The starting design is an 80-residue helical minibinder, modelled against a Spy/CpxP family protein refolding chaperone from Paraburkholderia.

Target: MKELHAELKITPAEEDQWAKVADVMRNHAKTVDDLIQRRHDNAQQQNAVENLQSWNEIARANAEGSKAMLDAFSALYTSMPDSQKKLADAAFRPTEAHTK

Starting binder: SPSLSPADARELKQIAAAYVQLSISPEEYARRLRRLARRNGGPEALAERIRRRFARDFLLFWLAERVARDILENPEKFRD

The end of the binder's first helix and the following loop sit around target I36, R39 and H40. Its fourth helix lies along the target from M25 to I36, and the loop just before it reaches target E7, F73 and F92. Every structure and effect on binding here is predicted, not measured. Edits are always to the binder, and each mutant is compared with the template, the best design so far.

## Mutant 1

In this model, L22F + W62E appears to leave the binder much worse at binding. Loop residue L22 normally rests against target R39, H40 and A43, and W62, in helix 4, covers target H28, A29 and V32. The mutant has no reliable pose, but a carboxylate seems a poor substitute for that large ring.

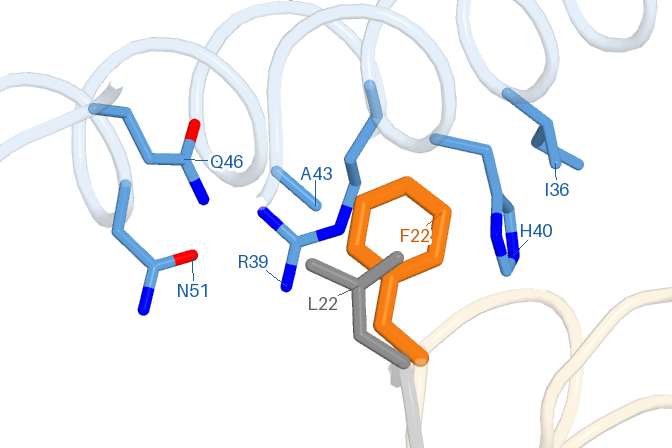
L22F overlaid on the template's pose near target R39, H40 and A43, with the old side chain gray, the new one orange and target residues blue. Throughout, dashed lines are the polar contacts of just the one model drawn; only those that persist from model to model count as bonds in the text.

## Mutant 2

F58R + W62E is a large predicted loss for binding. In the template, loop residue F58 nestles against target F73 and F92. No placement is convincing now, plausibly because both aromatics have become charges.

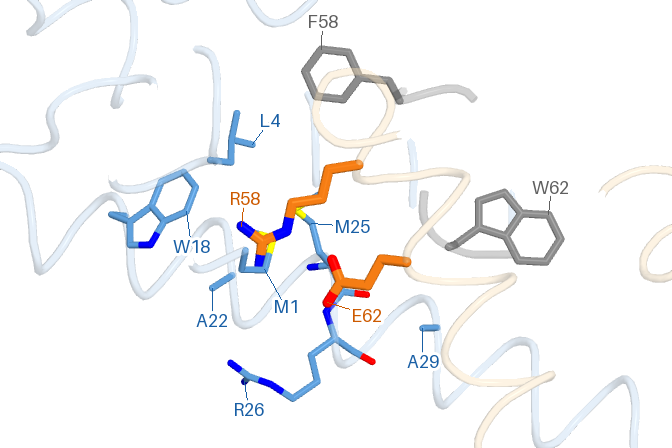
F58R + W62E overlaid on the template's pose, near target M1, M25 and A29.

## Mutant 3

Carrying R52L + F58M, the binder is predicted to be impaired. Leucine cannot make the salt bridge from R52, in helix 3, to target E3, and methionine lacks the ring of F58. The pose is too uncertain to apportion blame.

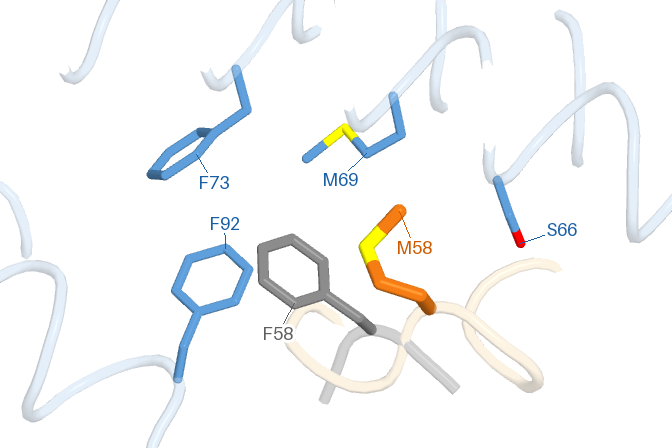
F58M with target S66, M69, F73 and F92.

## Mutant 4

R53L + F58L: a worse binder, by prediction. R53, in helix 3, gives up the group that hydrogen-bonds to target T95. Position 58 stays hydrophobic but shrinks, and the model again cannot settle the complex.

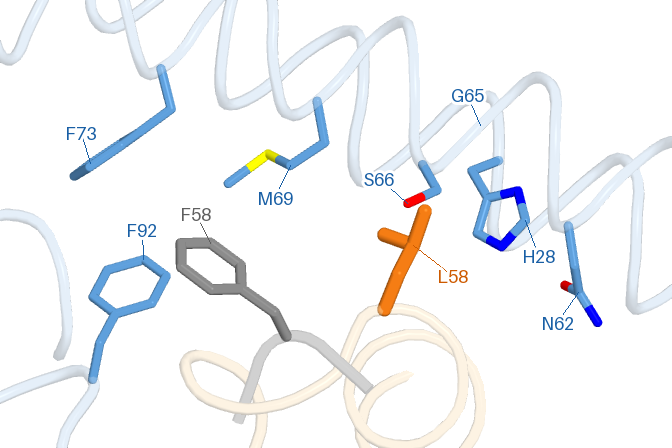
F58L with target residues including M69, F73 and F92.

## Mutant 5

P26L + R56E appears to weaken modelled binding greatly. P26, in helix 2, only grazes target H40, whereas loop residue R56 pairs with target E7, hydrogen-bonds to the A91 backbone and lies against F92. There is no dependable pose, though an acid facing E7 is the natural suspect.

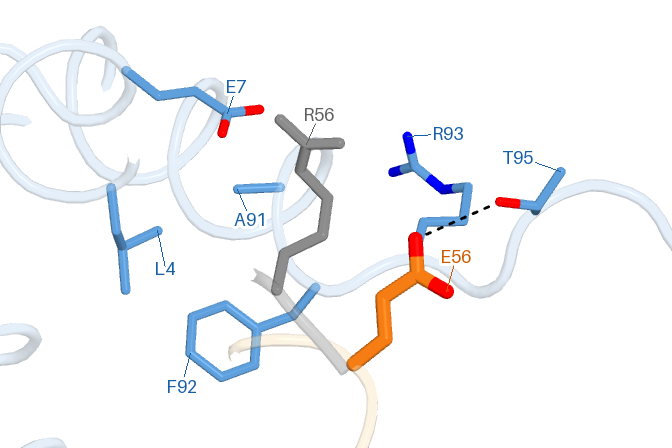
R56E with target residues including E7, A91 and F92.

## Mutant 6

R52P + F58L is a computed loss for binding. Proline removes the charge that meets target E3 and may disturb helix 3, while leucine takes away the ring beside target F73 and F92. The placement is too doubtful to say more.

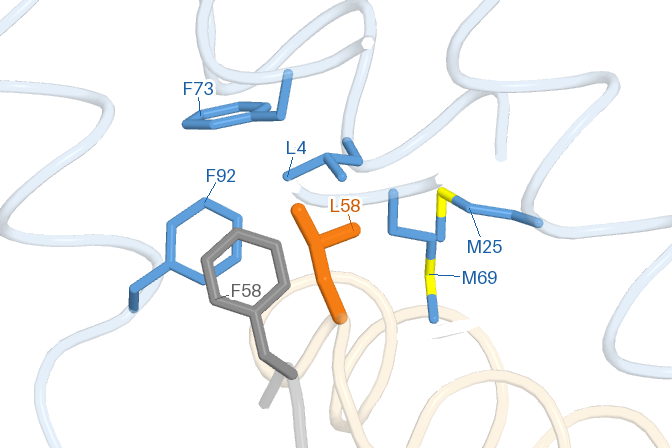
F58L with target residues including M25, F73 and F92.

## Mutant 7

With F61M + R66F, predicted binding is about unchanged. Both sit in helix 4. M61 keeps target M25 but lets go of M1, and F66 rests on target D33 and I36 without arginine's salt bridge to D33. Added nonpolar contact may offset those losses. The template stays.

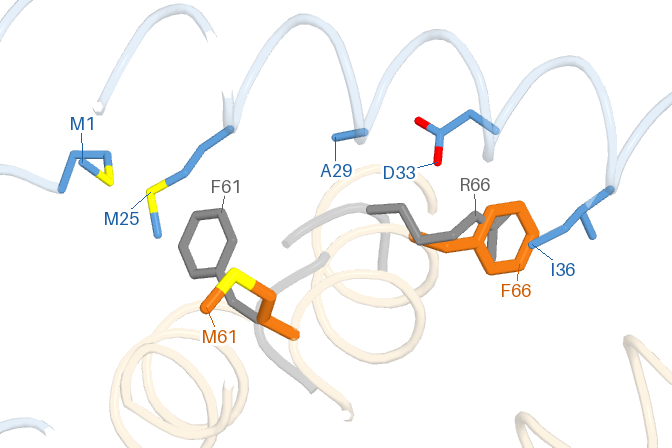
F61M + R66F with target M1, M25, A29, D33 and I36.

## Mutant 8

L22Q + A55D: a worse binder in the model. A polar amide replaces the leucine beside target A43, and a charge replaces the helix 3 alanine that brushes target L4. Either could be unwelcome, and no trustworthy pose distinguishes them.

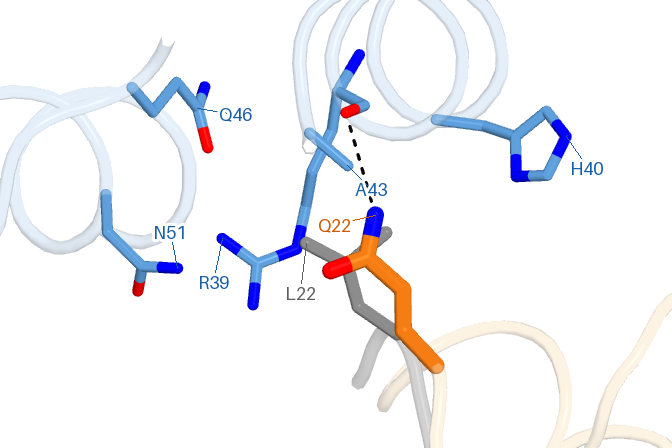
L22Q with target residues including R39, H40 and A43.

## Mutant 9

R56E + W62E appears to leave the binder far worse in predicted binding. The arginine serving target E7 and the tryptophan covering target V32 both become acids. The complex is poorly defined, perhaps because target E7 and D33 would repel them.

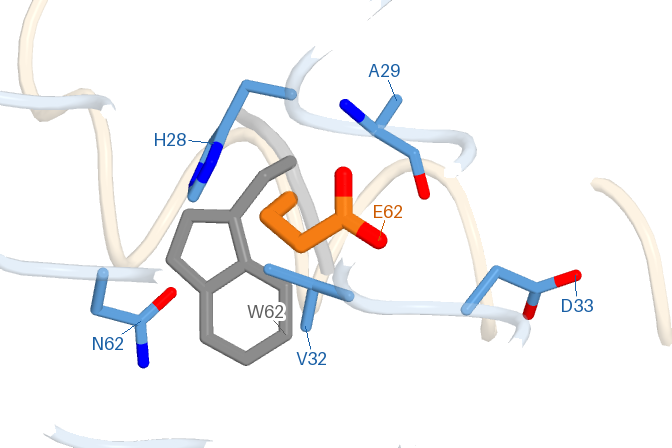
W62E with target H28, A29, V32, D33 and N62.

## Mutant 10

I24L + E65R is a predicted gain for binding. Loop position 24 skims target H40 before and after, and position 65, in helix 4, goes from brushing target A29 to brushing R26 as well. The larger change is elsewhere: F58 leaves target F73 and F92 for H28, G65 and S66, while W62 releases H28. This reseating, or removing an acid near target D33, may be what helps. The mutant becomes the template.

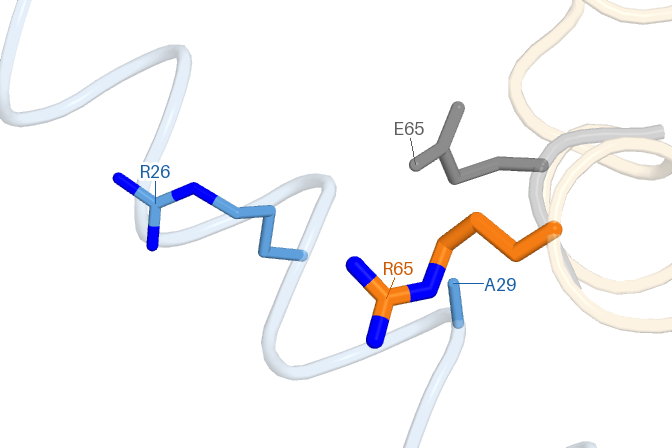
E65R with target R26 and A29.

## Mutant 11

Carrying R10E + F61R, the binder is improved in computed binding. Position 10, in helix 1, makes no consistent target contact either way. R61 keeps target M1 and M25, presumably through its aliphatic stem, but loses phenylalanine's contacts with R26 and A29. W62 now reaches target D33, and R65 settles onto target A29, though close to the positive K30. These shifts do not clearly explain the gain. Both edits go into the template.

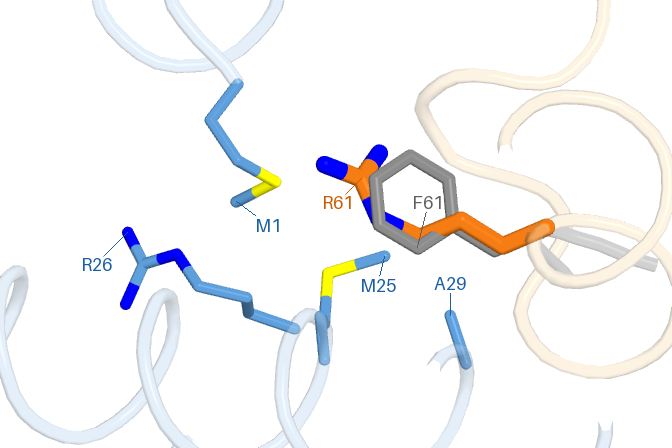
F61R with target M1, M25, R26 and A29.

## Mutant 12

Y19F + W62E: a much worse binder, as modelled. F19, in helix 1, keeps tyrosine's contacts with target I36 and H40. E62, however, touches only target A29, where tryptophan also spans V32, D33 and I36. Binder V20, R52 and L59 lose contacts too. The missing indole is the likelier cause, consistent with every W62E mutant so far.

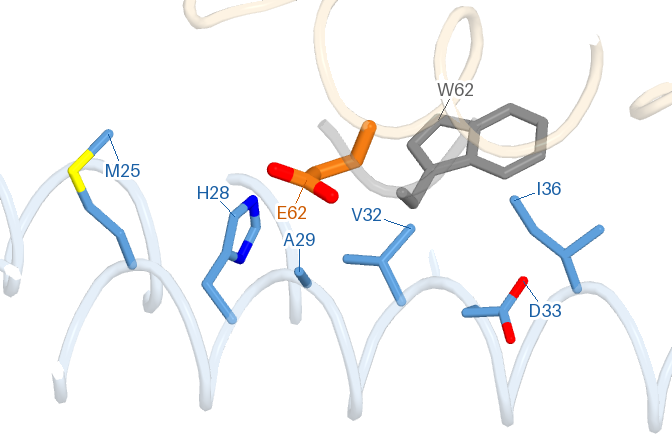
W62E with target residues including A29, V32, D33 and I36.

## Mutant 13

In this model, A55G + L59F appears to leave the binder better at binding. Like the alanine, G55 hardly engages the target, just skirting M1 and M25. In the loop, F59 keeps leucine's contact with target N62 and extends to S66, although R65 slips off target A29. The broader ring probably covers this surface better, but glycine may contribute. This is the new template.

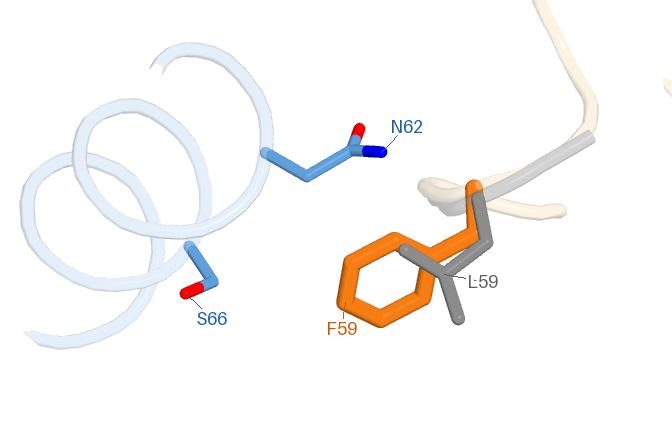
L59F with target N62 and S66.

## Mutant 14

L22M + R61K is a large predicted loss, conservative as it looks. M22 still meets target R39, H40 and A43, and K61 meets target M1, M25 and A29, just as R61 does in this template. R66 loses its hydrogen bond to the target D33 backbone, which hardly accounts for so large a drop.

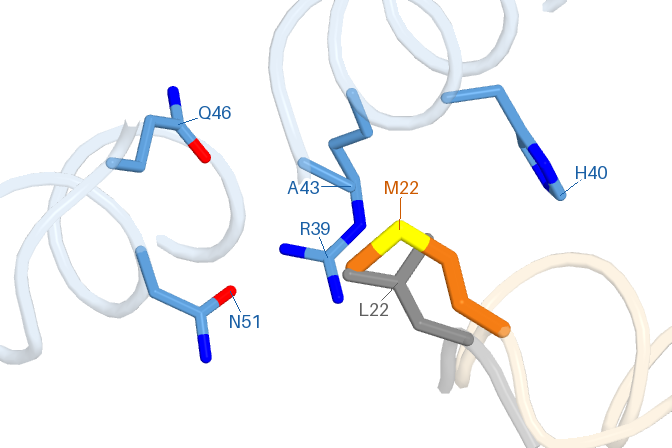
L22M with target residues including R39, H40 and A43.

## Mutant 15

With Y19W + F58Y, the binder is severely impaired in predicted binding. W19 gains a hydrogen bond to target H40 but abandons I36. Y58 keeps phenylalanine's site among target M25, H28, G65, S66 and M69, adding hydrogen bonds to the G65 and S66 backbone, while W62 loses target D33. The new bonds may not repay the lost packing and the cost of burying a hydroxyl.

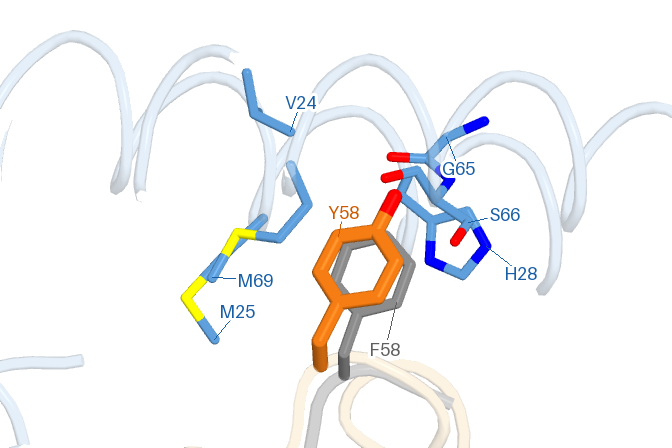
F58Y with target V24, M25, H28, G65, S66 and M69.

## Mutant 16

L22Y + R52Y: a far worse binder, by computation. Y22 retains leucine's neighbours and adds hydrogen bonds to target R39. Y52 lies against target E3, which arginine scarcely reaches in this template. The interface looks richer, so the contacts leave the result unexplained.

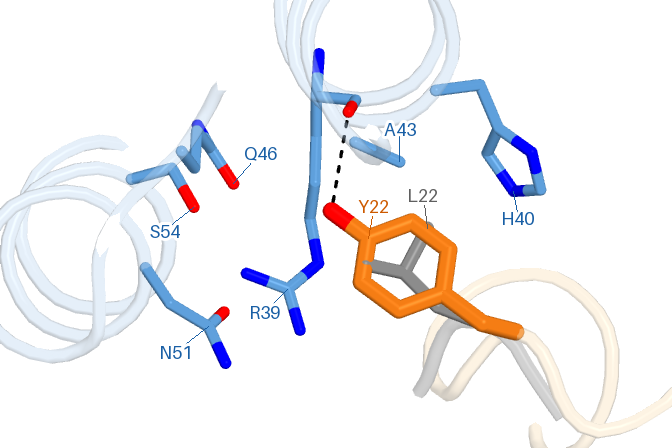
L22Y with target residues including R39, H40 and A43.

## Mutant 17

L22Y + R66L appears to leave modelled binding much weaker. In the template, R66 forms a salt bridge with target D33 and hydrogen-bonds to its backbone and to Q37, none of which leucine's side chain can do. No credible pose emerges, and the bulkier Y22 may share the blame.

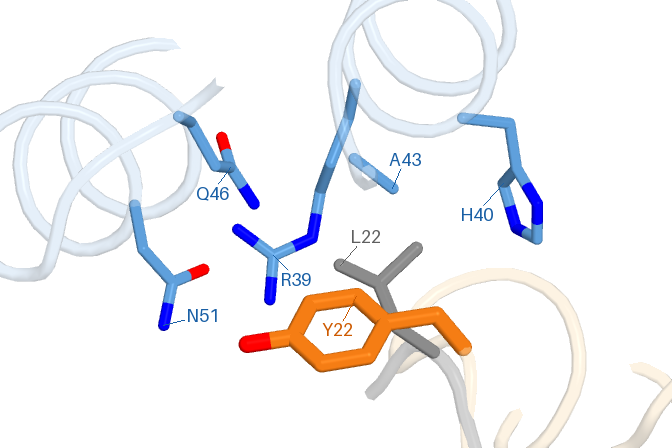
L22Y overlaid on the template's pose, near target R39, H40 and A43.

## Mutant 18

Y19F + V20G is a large predicted loss for binding. Both original residues lean on target I36, and their backbones hydrogen-bond to target H40 and R39 respectively. The pose is unresolved. Since F19 kept its contacts earlier, glycine seems the likelier problem, stripping away a side chain and perhaps loosening helix 1.

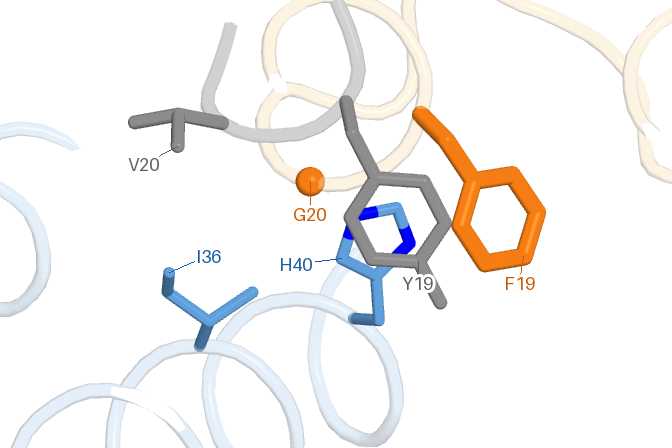
Y19F + V20G overlaid on the template's pose, with target I36 and H40.

## What the target wants

The best design is mutant 13, carrying R10E + I24L + A55G + L59F + F61R + E65R. It is predicted to bind far better than the start, with a confidently modelled interface.

Final binder: SPSLSPADAEELKQIAAAYVQLSLSPEEYARRLRRLARRNGGPEALAERIRRRFGRDFFLRWLARRVARDILENPEKFRD

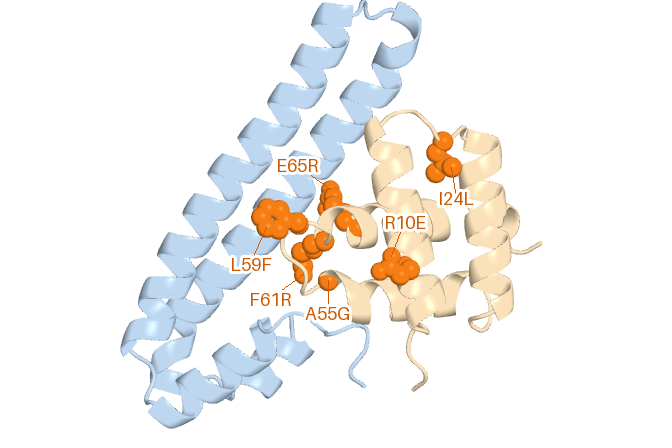
The final complex, with the target pale blue, the binder pale orange and side chains that differ from the start as orange spheres.

The predictions favor a largely hydrophobic interface flanked by arginines, though paired edits make each position's role an inference. Binder Y19, V20 and L22 cover target I36 through A43 with packing and backbone hydrogen bonds. F58 fills the site around target M25, H28 and M69, F59 covers target N62 and S66, and W62 spans target A29 to I36.

Around these, the predictions favor arginine at 56 for target E7, and at 65, 66 and 69 for target D33, although phenylalanine at 66 is tolerated in one pairing. Arginine also serves at 61, lying along target M1 and M25.

They disfavor acids at 56 and 62, glycine at 20, and every replacement tried for L22 or F58. Extra hydrogen bonds are no guarantee: the mutants with tyrosine at 22 or 58 that gain them are predicted to bind far worse.